The target is an NYN domain-containing protein.

Target sequence: MKISVFVDGANVFYMQKDELKWWINFEKLLRWIENRTGGEIIDAYYYVGEENPPDTRQQGFLTALADIGYSIITKELKIIVLDDGREIRKANLDIEIVLDMFNTIENYDMAILVSGDGDFERPLRLLRARGKRFMVMSTKRFIARELREVSGMHFVDFEDIRGEVQKET

Starting minibinder sequence: MSEGGRLSKWERIRARRELPHRYRREFLNRNFGLDPDVSEDAMYRFILGLVKDLGLNLDSAVDSMRELFPKLDYERIARRVREELAR

This is the structural model for those sequences.
Amino acid sequence: MKISVFVDGANVFYMQKDELKWWINFEKLLRWIENRTGGEIIDAYYYVGEENPPDTRQQGFLTALADIGYSIITKELKIIVLDDGREIRKANLDIEIVLDMFNTIENYDMAILVSGDGDFERPLRLLRARGKRFMVMSTKRFIARELREVSGMHFVDFEDIRGEVQKET
Amino acid sequence: MSEGGRLSKWERIRARRELPHRYRREFLNRNFGLDPDVSEDAMYRFILGLVKDLGLNLDSAVDSMRELFPKLDYERIARRVREELAR
Repeated sequence: MKISVFVDGANVFYMQKDELKWWINFEKLLRWIENRTGGEIIDAYYYVGEENPPDTRQQGFLTALADIGYSIITKELKIIVLDDGREIRKANLDIEIVLDMFNTIENYDMAILVSGDGDFERPLRLLRARGKRFMVMSTKRFIARELREVSGMHFVDFEDIRGEVQKET
Repeated sequence: MSEGGRLSKWERIRARRELPHRYRREFLNRNFGLDPDVSEDAMYRFILGLVKDLGLNLDSAVDSMRELFPKLDYERIARRVREELAR
């Protein structure tokens, strides 16, 4: 069974920071996926917004992921001015994730989505209609309701696997 | 090759598949006919499909397609999509 992994980096960062309060070891994550499924990961993608100029700490992290074998996909962060005048920096890579899922659909039997973003609900329904399996990895408290519903028995809560994927130190 | 259960096959590989714009443009060209000379109507229909059928965000779809096919009037395309969705 061939597996492609799609990591929504921004979503997972906030899940780690705000919900889990612990950090995922992304190399252990790939090993866990292969052990759990009995499949072979053929591609792993990590999607993230990138500052301009680049942040040195983020670049070090992304280099480490690339050395592990992740394909790093970046998009420049945009500044969004809120109604109260505050500025936030965002990059939404949901389009890129979905395009890559379908562009590579013939390469895999199962897609692993690491995200809690509800915008993936309909794309995953289409993927299933096209004969592909999927797994969604997030937490029960962080995942959007519609994404949790479409994932059903194929949902994995990171709190249940902490001992296997937690970053040490 | 790898010992201790490491994922060494992709660890040793990669040089990189770090041409995501070319890679995505080729996919979109082959499967949807979207090339550098893509018409406004063709891009409108493609973005409408992303928003209407897949539930994806319009502003995000516009931003992503502008990066890949920069020579179109995305303000007009977005307006056309909003008008269609309002029917």

All structures and effects described here come from comparing computed predictions, and none is measured.

The first candidate carries Trp10→Val and Leu56→Tyr. Engineered into the starting binder, these mutations are predicted to loosen binding greatly. Originally, binder Trp10 rests against target Leu30 and Ile41, and Leu56, in a binder loop, lies against target Ile95 and Val98. The mutant cannot be placed reliably on the target, so its contacts are unknown. Either the lost tryptophan surface or a bulky tyrosine on an aliphatic patch could be responsible. The starting sequence remains the working design.

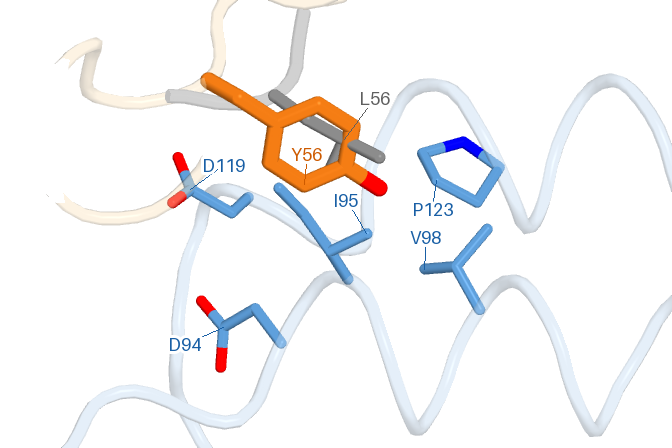
Leu56→Tyr, with the old side chain in gray, the new one in orange, and target residues including Ile95 and Val98 in blue. Throughout, dashed lines are the polar contacts of just the one model drawn; the text goes by what most predictions agree on, which may be fewer bonds.

Glu18→Leu with Leu56→Gln renders the binder less potent in the prediction. Binder position 18, in helix 2, has no lasting contact in either form. Gln56 keeps target Ile95 and hydrogen-bonds to the backbone of target Asp119, but gives up Val98. The binder shifts, gaining a contact with target Ile73 while losing packing against Pro123 and Asn92. A polar amide may be a poor substitute for leucine on this nonpolar surface. Neither mutation is kept.

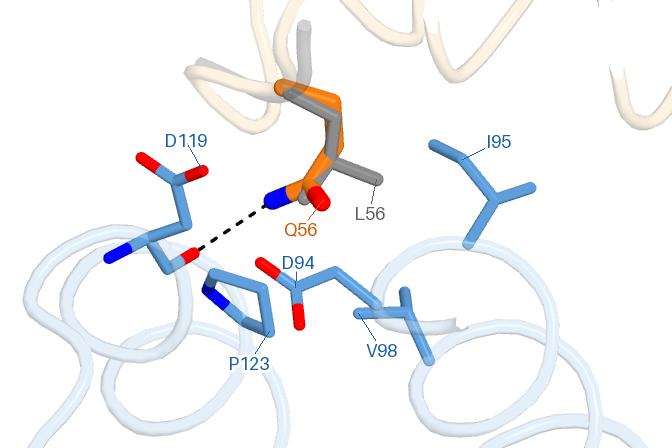
Leu56→Gln beside target Ile95, Val98 and Asp119.

From what the model says, Arg17→Lys with Ser60→Asp likely has little effect on binding. In binder helix 2, both Arg17 and its replacement only graze the target near Ser71. In helix 4, Asp60 reproduces the serine's hydrogen bond to target Asn92 and its packing against Asn92 and Ile95, suggesting that either small polar side chain can serve. The working design is unchanged.

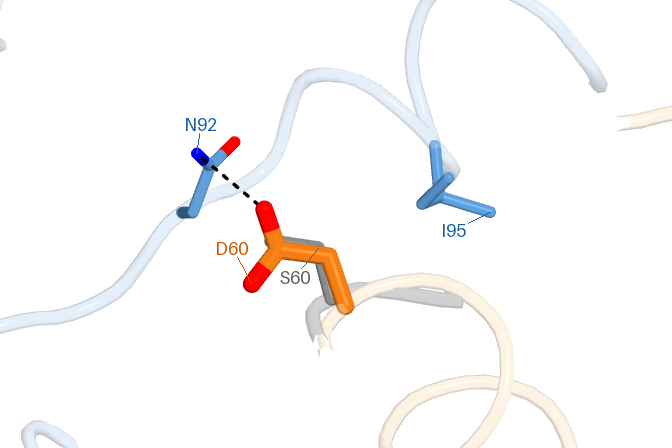
Ser60→Asp beside target Asn92 and Ile95.

Introduced into the working design, Glu18→Ser and Phe27→Tyr loosen predicted binding. Binder position 18 again makes no steady contact. Further along helix 2, Phe27 lies against target Asn103, whereas tyrosine hydrogen-bonds to it. The pose moves, and binder Leu54 trades target Pro123 and Leu126 for Phe102. Accommodating the hydroxyl may disturb packing elsewhere, although the paired mutations leave the cause open. Both are dropped.

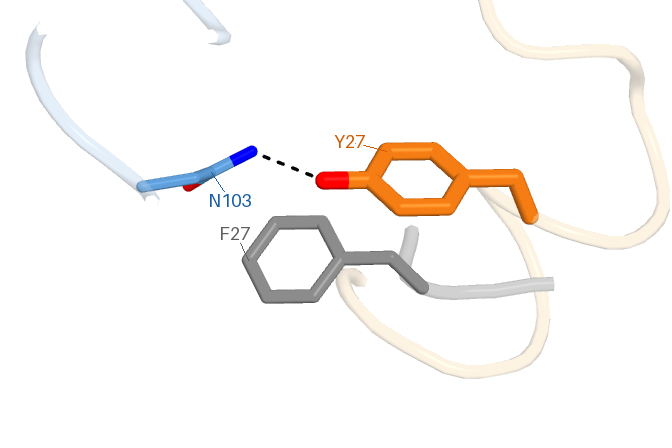
Phe27→Tyr beside target Asn103, with the old binder overlaid on the new pose.

Arg17→Gly with Leu54→Val is expected to render the binder far less potent. Beforehand, binder Arg17 only brushes the target, while Leu54 in helix 3 nestles against target Pro123 and Leu126. Afterwards there is no dependable pose to inspect. Valine may be too short for that patch, and glycine may destabilize helix 2. The pair is discarded.

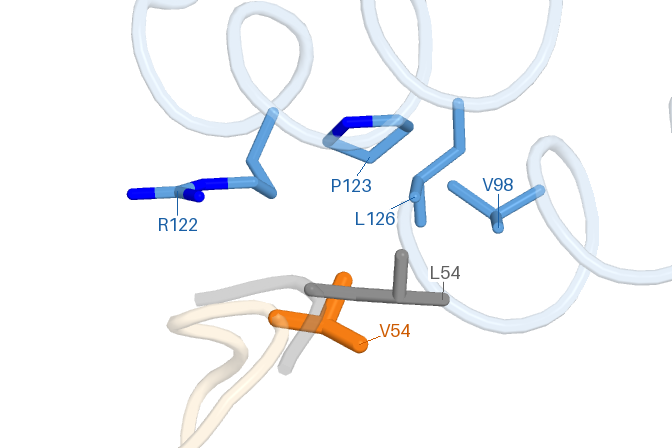
Leu54→Val beside target Val98, Arg122, Pro123 and Leu126.

According to the model, Tyr23→Asp with Leu54→Ile likely diminishes binding. Tyr23 in binder helix 2 lightly touches target Asp100 and Asn103, whereas aspartate makes no lasting contact. In a shifted pose, binder Ile54 merely skims target Arg122, Pro123 and Leu126. Isoleucine, like valine, branches close to the backbone, so shape may matter here as well as hydrophobicity, though Asp23 could also account for the loss. Neither is retained.

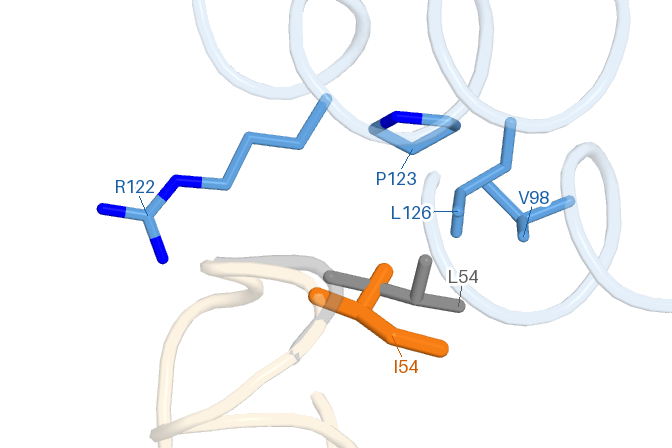
Leu54→Ile beside target Arg122, Pro123 and Leu126.

Built into helix 2 of the working design, Arg16→Gln and Arg24→Trp loosen modelled binding. Binder position 16 goes from no steady contact to glancing ones around target Ser71. Binder Arg24 lies against target Glu96 and forms a salt bridge with Asp100. Tryptophan covers both residues plus Leu99 and hydrogen-bonds to Asp100, and the shifted binder picks up target Gln59 and Thr63. The added packing may not repay the loss of a positive charge beside acidic residues. The candidate is set aside.

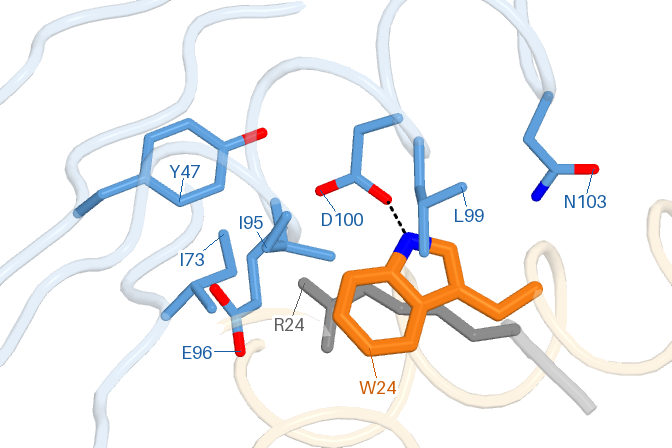
Arg24→Trp among target residues including Glu96, Leu99 and Asp100.

Pro20→Met renders the binder far more potent in the prediction. Pro20, within binder helix 2, has no stable target contact, while methionine reaches Ile73 on a target strand. The pose adjusts, giving binder Arg17 a salt bridge to target Glu50 and bringing binder Leu56 against target Asp119. The gain belongs to this one mutation, and plausibly reflects both new hydrophobic contact and the removal of a proline that interrupts helical hydrogen bonding. Met20 enters the working design.

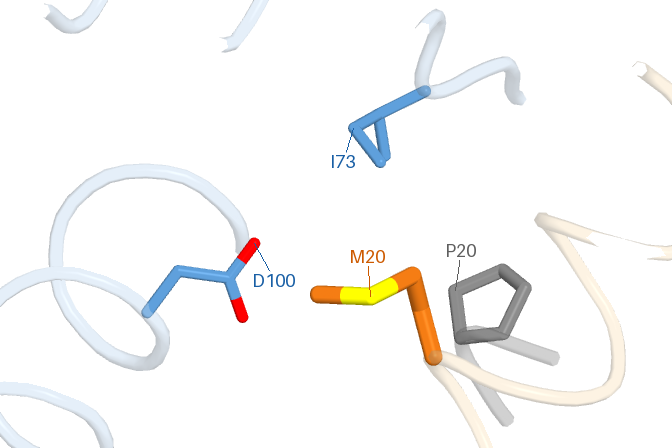
Pro20→Met beside target Ile73 and Asp100.

From what the model says, Leu34→Ile with Arg66→Gln likely diminishes binding relative to the Met20 design. Binder position 34 lies in a loop and position 66 in helix 4. Neither steadily engages the target before or after, so the contacts do not explain the loss. Both mutations are left out.

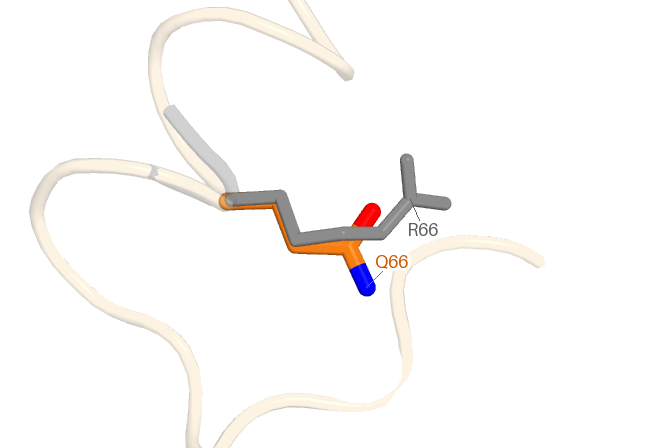
Arg66→Gln, with no target residue close enough to draw.

Engineered into the working design, Ala15→Leu and Leu34→Ile are predicted to loosen binding. Neither binder position holds a target contact in either form, and the result is poorer even though binder Met20 gains target Asp100. Ile34 is shared with the previous candidate, which makes it a suspect, but it is never tested alone. Neither change is carried forward.

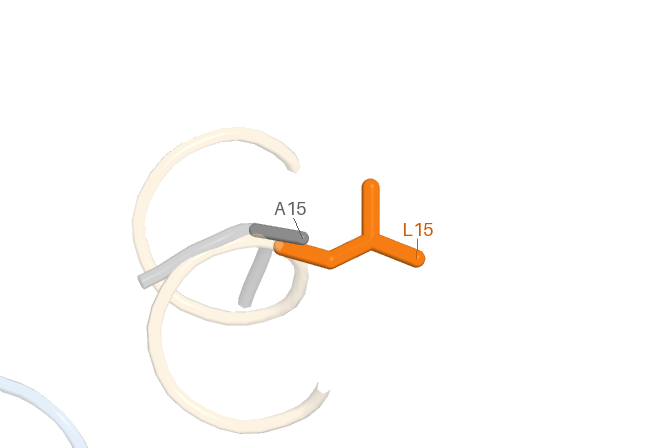
Ala15→Leu, with no target residue within drawing range.

Asn31→Ser with Asp53→Ser is computed to render the binder more potent. Position 31 in binder helix 2 makes no steady contact, and position 53 in helix 3 only brushes target Arg122, whichever side chains are present. Elsewhere, binder Arg30 gains a hydrogen bond to target Asn103. The benefit may therefore be indirect, and cannot be assigned to either serine. Both join Met20 in the working design.

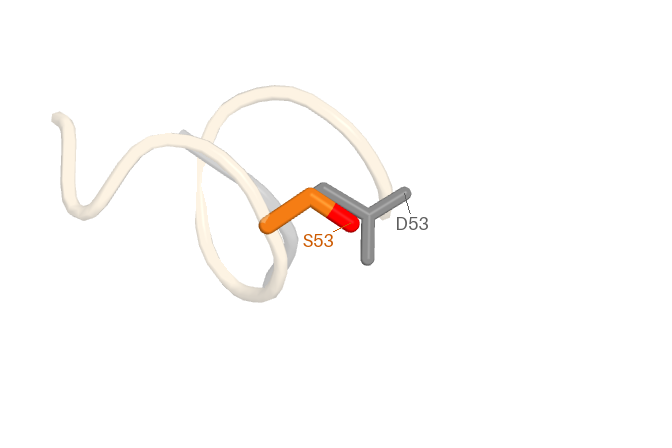
Asp53→Ser, with no target residue near enough to show.

The model suggests that Lys9→Asn with Arg14→His leaves binding about the same. In binder helix 2, Asn9 keeps the lysine's packing against target Thr63 but loses its salt bridge to Asp67. Binder His14 only grazes target Glu50, with which the arginine forms a salt bridge. These charge pairs seem to contribute little, perhaps because water competes for them. The working design keeps Lys9 and Arg14.

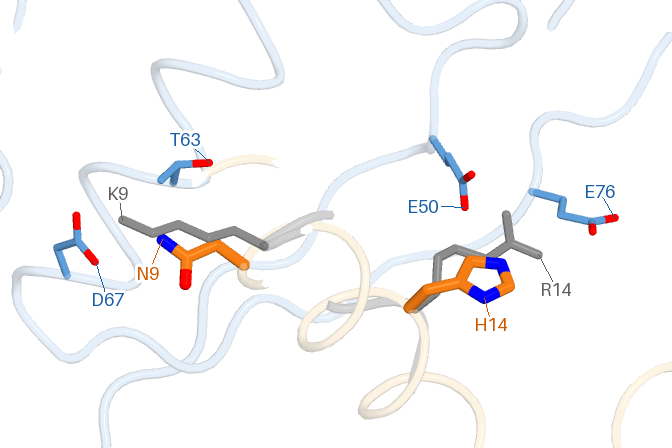
Lys9→Asn and Arg14→His beside target Glu50, Thr63, Asp67 and Glu76.

Placed in the working design, Phe27→Thr sharply loosens predicted binding. Binder Phe27 now lies against both target Phe102 and Asn103, and threonine retains only Asn103. Binder Arg16, Leu28 and Arg30 also lose their respective contacts with target Ile73, Leu99 and Asn103. The large, nonpolar ring probably helps seat the whole of helix 2, and it is retained.

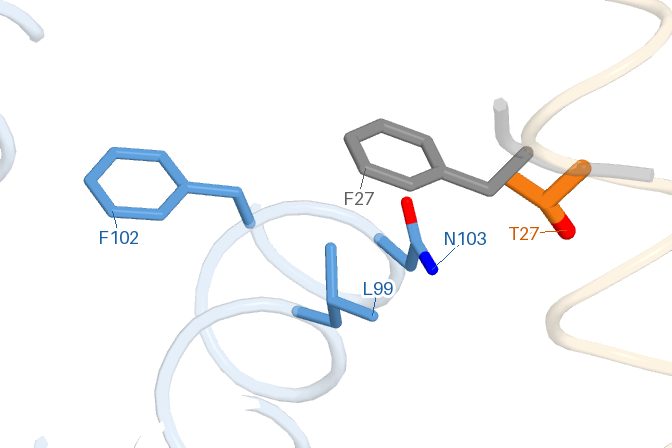
Phe27→Thr beside target Leu99, Phe102 and Asn103.

Arg16→Trp with Phe46→Leu renders the modelled binder far less potent. Binder Trp16 meets target Ser71 and Ile73, just as the arginine now does, while Leu46 in helix 3 loses the phenylalanine's faint contact with target Leu99. Binder Arg24 gains that leucine, but hydrogen bonds to target Thr74 and Asn103 disappear, as does binder Ser60's packing against target Ile95. Extra bulk at position 16 or altered packing within the binder could be the cause. Both mutations are rejected.

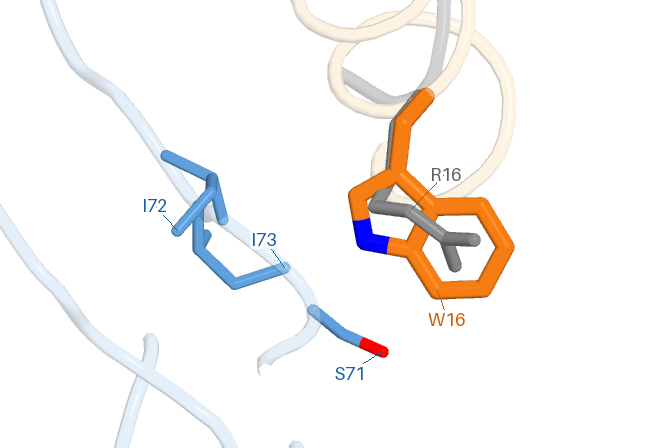
Arg16→Trp beside target Ser71, Ile72 and Ile73.

From what the model says, Tyr23→Asp on its own likely diminishes binding. A backbone hydrogen bond links binder Tyr23 with target Asn103, and with aspartate only a faint contact remains. A negative charge may also be unwelcome near target Asp100. This result cautions against blaming Leu54→Ile alone for the earlier paired loss. Tyr23 stays.

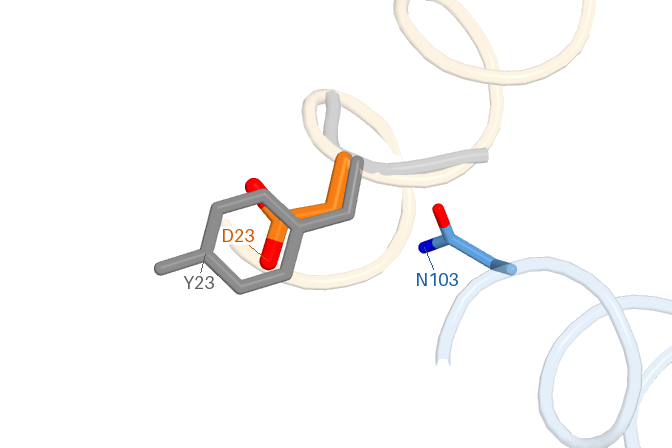
Tyr23→Asp beside target Asn103.

The best design overall carries Pro20→Met, Asn31→Ser and Asp53→Ser. It is predicted to bind far better than the starting sequence, with a confidently modelled interface.

Final sequence: MSEGGRLSKWERIRARRELMHRYRREFLNRSFGLDPDVSEDAMYRFILGLVKSLGLNLDSAVDSMRELFPKLDYERIARRVREELAR

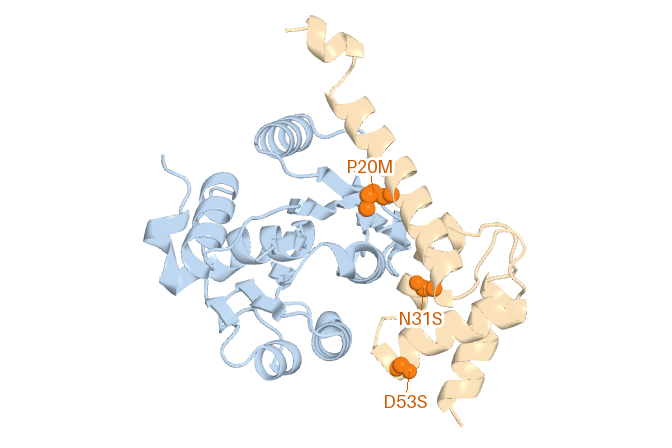
The final complex, with the target in pale blue, the binder in pale orange and the mutated side chains as orange spheres.

The predictions favor a binder whose helix 2 presents well-fitted hydrophobic side chains. The clearest cases are methionine at position 20, against target Ile73, and phenylalanine at 27, against target Phe102 and Asn103. Tyrosine is also preferred to aspartate at 23. Paired mutations give less certain support to leucine at 54 for target Pro123 and Leu126, leucine at 56 for target Ile95 and Val98, and a positively charged arginine at 24 for target Asp100. Serines at binder positions 31 and 53 are favored together.

Some polar positions appear more forgiving: binder position 60 accepts serine or aspartate beside target Asn92, and the salt bridges from positions 9 and 14 seem dispensable. The predictions argue against proline at 20 and threonine at 27 and, more tentatively, against tyrosine at 27, valine or isoleucine at 54, glutamine or tyrosine at 56, tryptophan at 16 or 24, and changes to binder Leu34 or Phe46, even though those two have little direct contact with the target.